# Substitutions in a minibinder against an Anaeromyxobacter DUF86 protein

The target was a DUF86 domain-containing protein from Anaeromyxobacter sp.

Target sequence: MVSPMSARDDRVRLKHMLDASRVVEAFAAGRTREDLDRDLQLTFALARAVEIVAEAAKDVSEERRMHHPGVPWRAIAATHHRLVHDPLALDLDRLWHIVSVDVPVLIPHLRDALGETP

Starting binder sequence: SDEEVDREIERLYREASERMEILRELVEDSGSEIHIFFYEALAIMMYVFLSKVRDGDVSREEAKKNLKRYIKIADILIEIIEEREDED

Folding the sequences together gives this model.
């Protein structure tokens, strides 16, 4: 049984994931992989937004995660390790894949989990 | 003409600035650290872009394109913050 407080906490975390994912989509609109080499502010904003998604995902309860098996919870939670392979450099190819492929796929799953329709 | 493009750039700059002021107020009222990050990320991008314009590193077409992008981003951020306020 999920307590009302636990369920509310999961919704807050799902909302954080969706909001940060929408920010990723907004900042990346019309951009390219090469922009990450030339626009440091864009790159750090995207990296931070992606990490907000990952941080929130780690705190979603196991029970809630079982209700949404289409969401790749383990892969999302591992995002920091995938991006920071060298402690002095971001993996920009991996960041761009997350931004341009994984996040757009994630957004409809998060909307469904929150009961939000377009 | 160049004069018409320059006036359009000036208008877009004012529109972007107005959105940023609305965002700042919404973020201050919200108090959310995530919302603060959204605002600061866009503000920093705009600041760096304006320094490139001052340095002559951007064409008129690039300036217009980026200002339109910033306005659209600001509108999305306003929508996100307002949606969360309406849900509770």

All structures and changes in binding were computed rather than measured in the laboratory.

## A41V

A41, in helix 2 of the binder, rested against target F27. After A41V, the binder showed about the same predicted affinity as its parent, the starting design, which was retained. Valine kept the F27 contact and also reached target Q41. Nearby, binder F38 gained contacts while binder I34 and F37 lost some, so the larger side chain appeared to redistribute the packing without improving it.

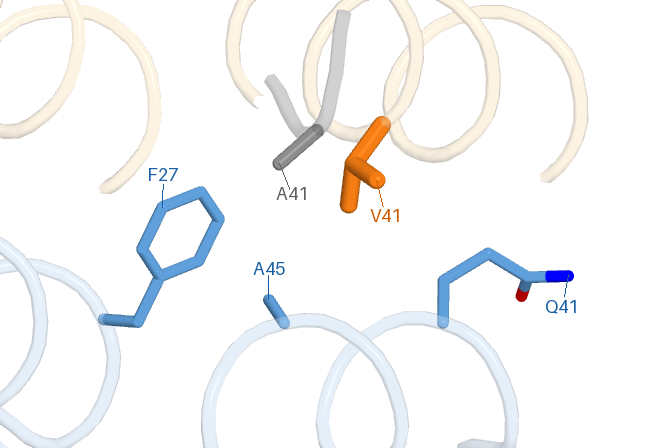
A41V with target F27, Q41 and A45, showing the old side chain in gray, the new one in orange and target residues in blue. Dashes in these pictures mark polar contacts in a single prediction; the text counts only contacts that most of the models share.

## I80D

Binder I80, in helix 3, packed against target D19 and R22. For the I80D mutant, the predicted strength of binding fell sharply, and the substitution was discarded. The binder could not be placed on the target with confidence, leaving its new contacts unknown. Loss of the nonpolar side chain was a likely cause, perhaps aggravated by a negative charge beside D19.

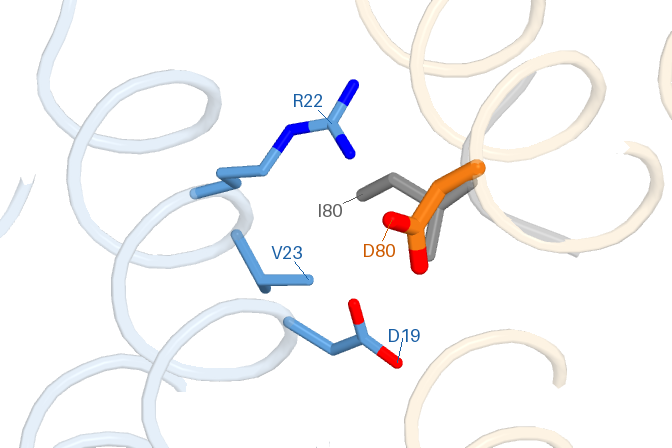
I80D laid onto the parent's pose, with target D19, R22 and V23.

## I76R

I76, in binder helix 3, lay against target A26. With I76R in place, the target was predicted to be held more weakly, and the parent was kept. Arginine still touched A26, so the contacts alone did not explain the loss. A long, charged side chain may have been a poorer partner for the alanine methyl group than a compact hydrophobic one.

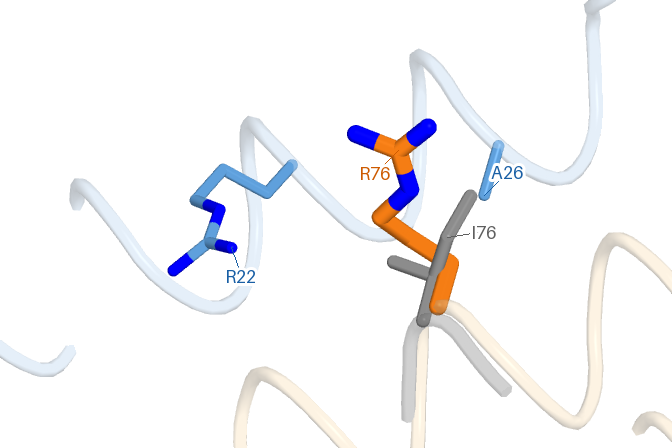
I76R with target R22 and A26.

## I80L

I80L exchanged the helix 3 isoleucine that contacted target D19 and R22 for its isomer. After this substitution, the binder showed a loss in predicted affinity relative to the parent, and isoleucine stayed. Leucine reached the same target residues. Since the two side chains differ only in their branching, the site probably depended on shape as well as hydrophobicity.

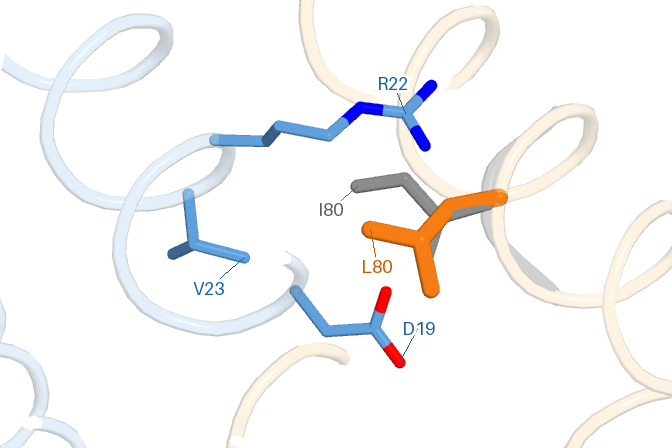
I80L with target D19, R22 and V23.

## E83G

Binder E83, near the end of helix 3, formed a salt bridge with target R22. For the E83G mutant, modelled binding weakened, and the change was not kept. Glycine made no stable target contact, and target A49 and I52 passed from binder F37 to binder F38. The missing salt bridge was not necessarily the cause, because glycine also favors flexible backbones and may have loosened the helix.

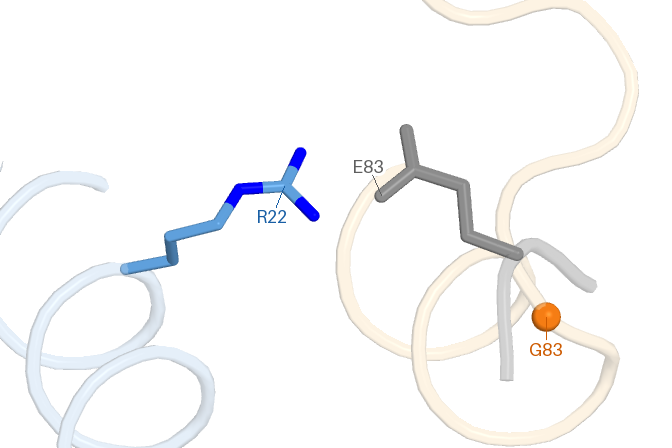
E83G with target R22.

## R84Y

R84, in binder helix 3, packed against target K15 and formed salt bridges with target D19 and E116, although it lay near the positive charge of target R22. With R84Y, the target was expected to be held more weakly, so the parent stood. Tyrosine found no lasting contact, and the salt bridge to K15 passed from binder E87 to binder E83. A neutral ring presumably could not replace arginine as a partner for the two acidic residues.

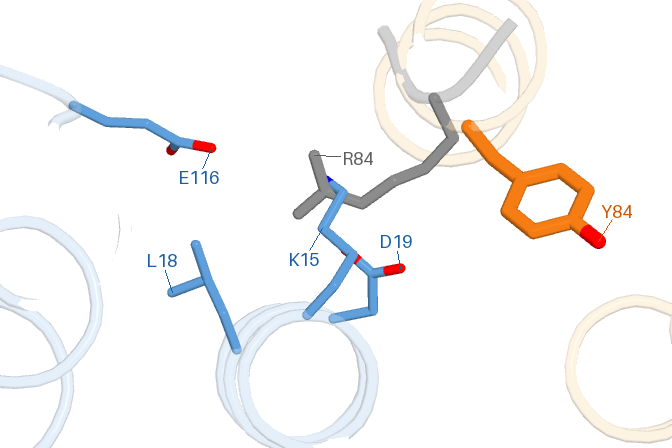
R84Y with target K15, L18, D19 and E116.

## I80N

I80N put a neutral amide where binder I80 had met target D19 and R22. After the substitution, the binder showed a large loss in computed affinity, and the mutant was dropped. No reliable bound arrangement emerged. Because asparagine, like aspartate, was very costly, charge repulsion alone was an unlikely explanation. Both results suggested a need for nonpolar packing against the carbon portions of these charged target side chains.

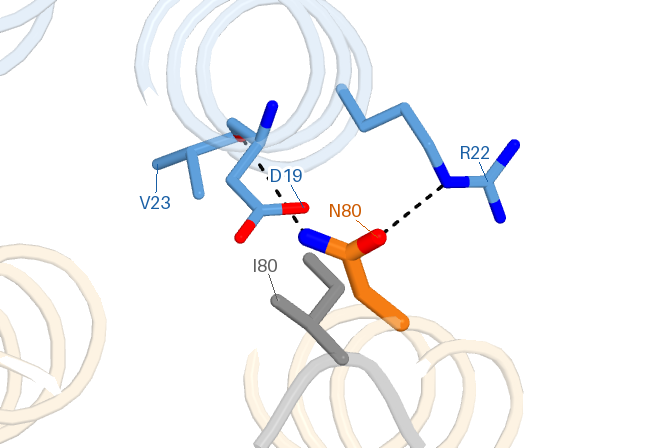
I80N with target D19, R22 and V23.

## I44G

Binder I44, in helix 2, only grazed target Q41. For the I44G mutant, the predicted strength of binding grew, and it became the new parent. Glycine was likewise in marginal contact with Q41, and no contacts changed elsewhere, leaving the gain unexplained. Removing bulk at the edge of the interface may have let the neighboring residues settle more comfortably.

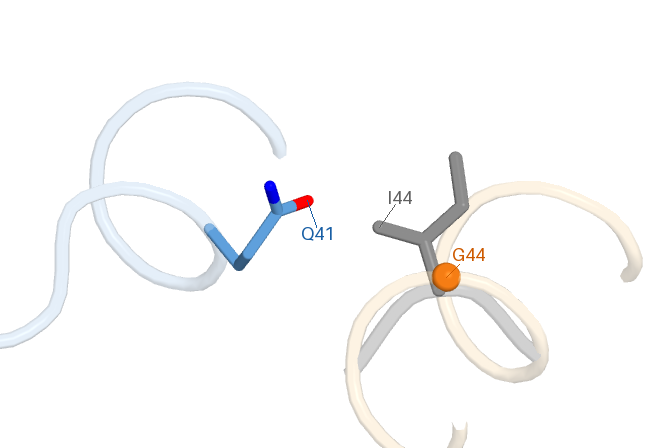
I44G with target Q41.

## E79W

E79, in binder helix 3, formed a salt bridge with target R22. With E79W added to the I44G parent, the target was predicted to be held far more weakly, and glutamate was retained. Tryptophan lay against R22 without pairing with its charge, while binder I34 lost target H16 and binder F37 ceded contacts to F38. The loss probably reflected the missing negative charge, the added bulk, or both.

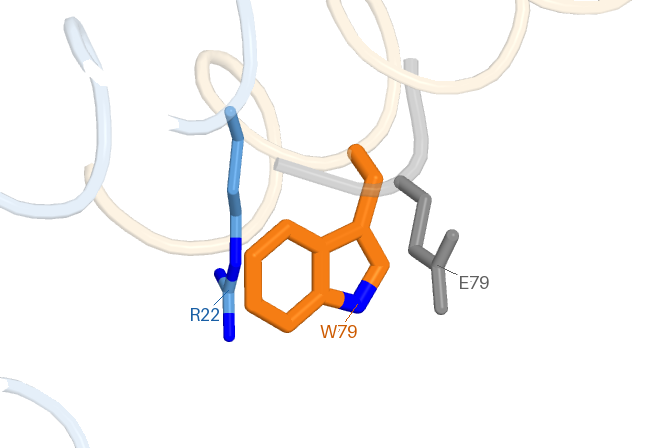
E79W with target R22.

## N66E

Binder N66, in helix 3, had no consistent contact with the target. After N66E, the binder showed a gain in predicted affinity, and the mutant carrying both I44G and N66E became the parent. Glutamate made no consistent contact either, so no direct interaction accounted for the gain. Possible reasons included its greater helix propensity and a longer-range attraction to basic target residues such as R31.

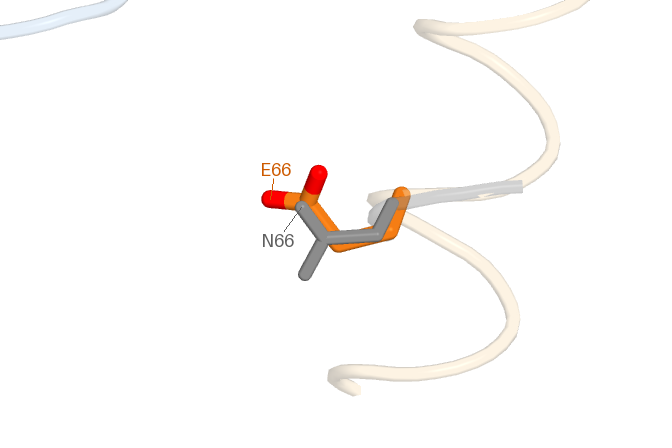
N66E, with no target residue close enough to be drawn.

## I76V

I76V shortened the helix 3 side chain that rested on target A26. For this mutant, the modelled strength of binding persisted at about the parent's level, and the substitution was not carried forward. Valine preserved the A26 contact. Taken with I76R, this suggested that compact, nonpolar character mattered more here than the extra carbon of isoleucine.

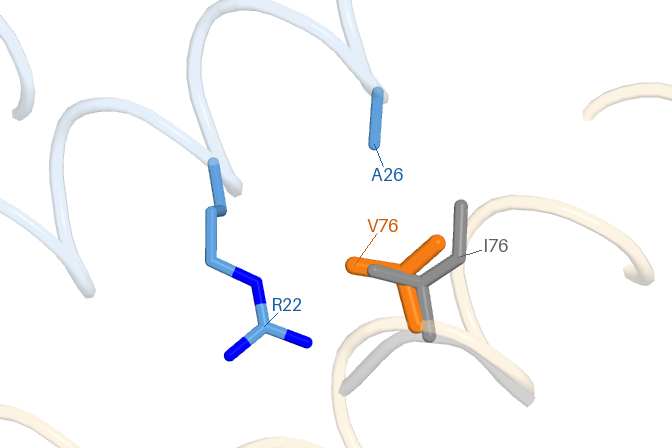
I76V with target R22 and A26.

## E83A

E83A removed the carboxylate through which binder E83 paired with target R22. With this substitution, the target was predicted to be held about equally tightly, and the parent was unchanged. Alanine had no stable target contact, and binder R84 no longer packed against target D19, though it kept its salt bridges. The E83 salt bridge thus seemed dispensable. Since alanine favors helices, the earlier glycine penalty may have come from flexibility, although the two mutants had different parents.

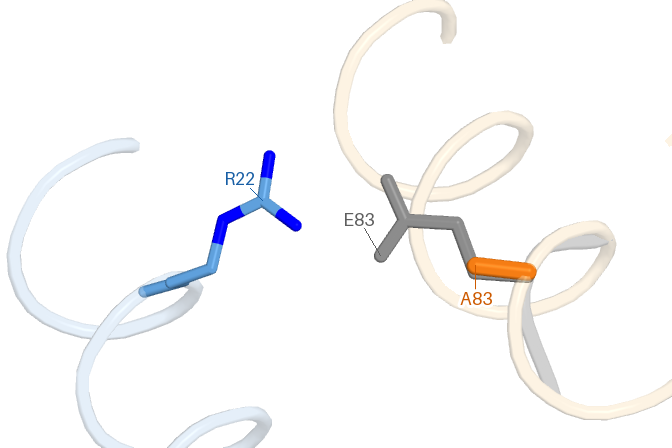
E83A with target R22.

## D88Q

D88, in the loop at the binder's C terminus, made no persistent target contact. After D88Q, the binder showed approximate parity in computed affinity with the parent, which was kept. Glutamine also failed to engage the target, and the only contact lost was the packing of binder R84 against target D19. The terminal side chain's charge appeared to matter little.

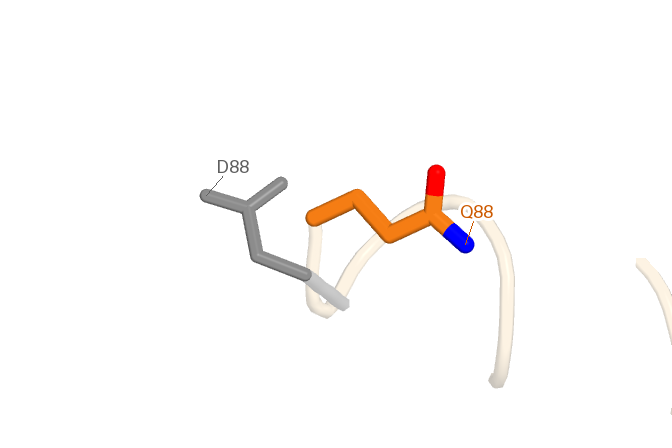
D88Q, with no target residue near enough to be shown.

## R84Q

In the parent, binder R84 lay against target K15 and D19 and formed salt bridges with target D19 and E116. For the R84Q mutant, the predicted strength of binding shrank greatly, and arginine was retained. Glutamine hydrogen-bonded to D19 but replaced neither salt bridge. Binder F38 also lost its contact with D19, and K15 again switched from binder E87 to E83. A neutral hydrogen bond was apparently no substitute for a positive charge at this acidic patch.

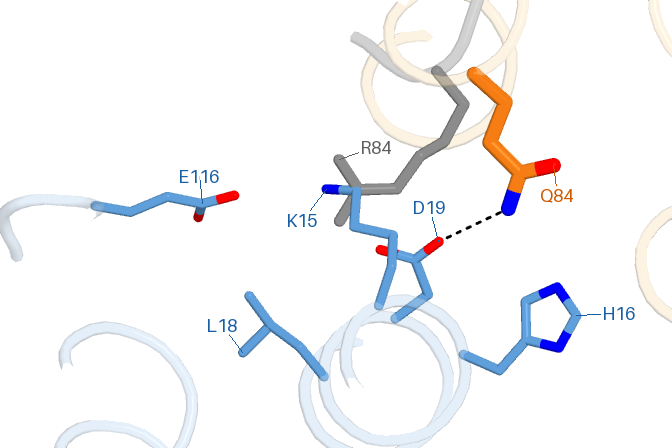
R84Q with target K15, H16, L18, D19 and E116.

## F37Q

F37, in binder helix 2, spread across target A45, R48, A49 and I52. With F37Q, the target was expected to be held about as tightly as before, and the parent remained in place. Glutamine traded that packing for a hydrogen bond to R48, while binder L42 gained contact with target F27. These interactions may have offset the missing ring, or the ring may have contributed less than its broad contact implied.

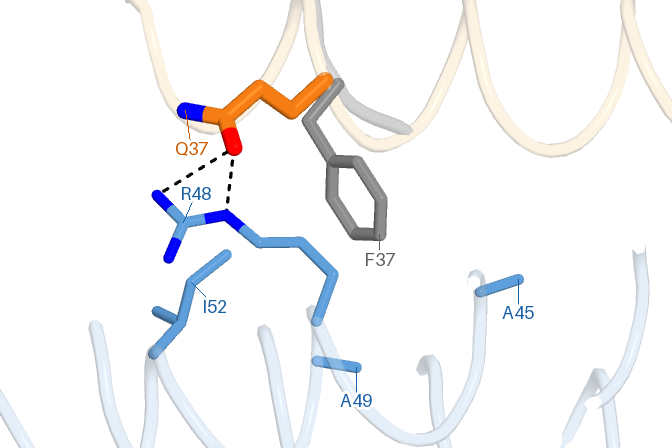
F37Q with target A45, R48, A49 and I52.

## R84E

R84E reversed the charge of the helix 3 residue that bridged target D19 and E116. After this substitution, the binder showed a large loss in predicted affinity, and the mutant was set aside. Glutamate had no steady partner on the target, binder E87 lost its salt bridge with target K15, and binder F37 lost target A49. Repulsion probably compounded the loss of positive charge common to all three substitutions at this position.

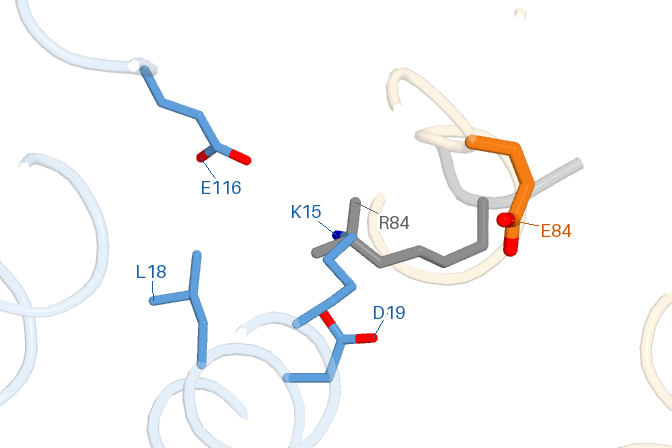
R84E with target K15, L18, D19 and E116.

## F37W

F37W enlarged the helix 2 ring that covered target A45, R48, A49 and I52. For this mutant, the computed strength of binding held roughly steady, and phenylalanine was kept. Tryptophan contacted the same target residues. Together with F37Q, this pointed to a tolerant site that accepted a larger ring without rewarding it.

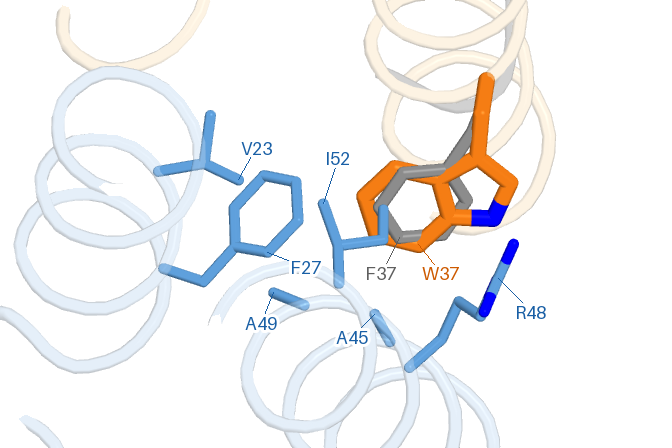
F37W with target V23, F27, A45, R48, A49 and I52.

## R69I

Binder R69, in helix 3, hydrogen-bonded to the backbone of A29 in a target loop and sat close to the like charge of target R31. With R69I, the target was predicted to be held far more weakly, and the substitution was rejected. Isoleucine lost the hydrogen bond and only brushed R31. Target A49 and I52 shifted from binder F37 to F38, which lost target D19. The backbone hydrogen bond likely anchored this edge of the interface and outweighed any repulsion between the arginines.

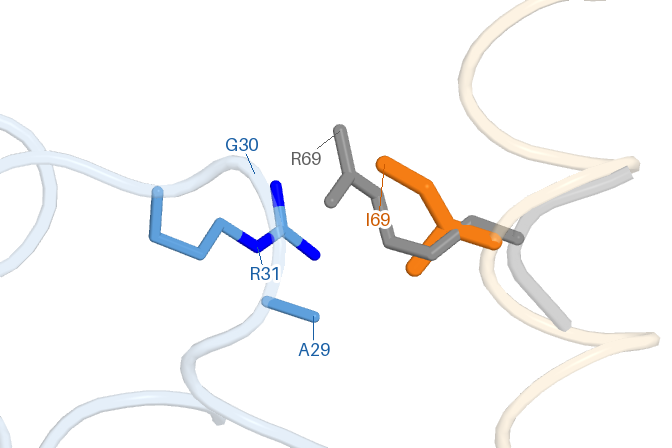
R69I with target A29, G30 and R31.

## The design carrying I44G and N66E

The best design combined I44G and N66E. It was predicted to bind more tightly than the starting design, and its interface was modelled with confidence.

Final binder sequence: SDEEVDREIERLYREASERMEILRELVEDSGSEIHIFFYEALAGMMYVFLSKVRDGDVSREEAKKELKRYIKIADILIEIIEEREDED

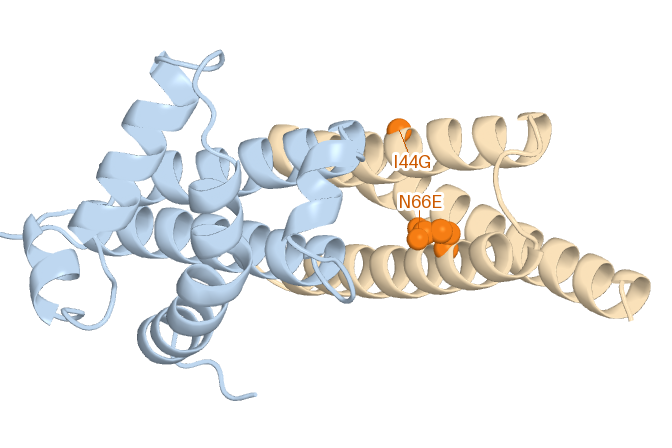
The whole final complex, with the target in pale blue, the binder in pale orange and the substituted residues G44 and E66 as orange spheres.

## What the predictions favored

The predictions were most sensitive to binder helix 3. They favored arginine at position 84 to pair with target D19 and E116, arginine at 69 to reach the backbone of target A29, and glutamate at 79 opposite target R22. Among these charged residues they favored compact hydrophobic side chains: isoleucine specifically at 80, against target D19 and R22, and isoleucine or valine at 76, against target A26.

Binder helix 2 supplied largely nonpolar packing and was more permissive where tested, accepting phenylalanine, tryptophan or glutamine at 37 and alanine or valine at 41. Binder I34, F38, M45 and V48, along with I73 in helix 3, also contacted the target but were not varied. Both predicted gains, from glycine at 44 and glutamate at 66, arose outside the main contacts for uncertain reasons.

The predictions argued against polar residues or leucine at binder position 80, arginine at 76, tryptophan at 79, isoleucine at 69, and glycine at 83, where alanine was tolerated. At 84, every neutral or acidic replacement tried weakened predicted binding. Overall, they favored a binder that set closely fitting nonpolar side chains among charged ones matched to the target's acidic patch, its R22 and its loop backbone.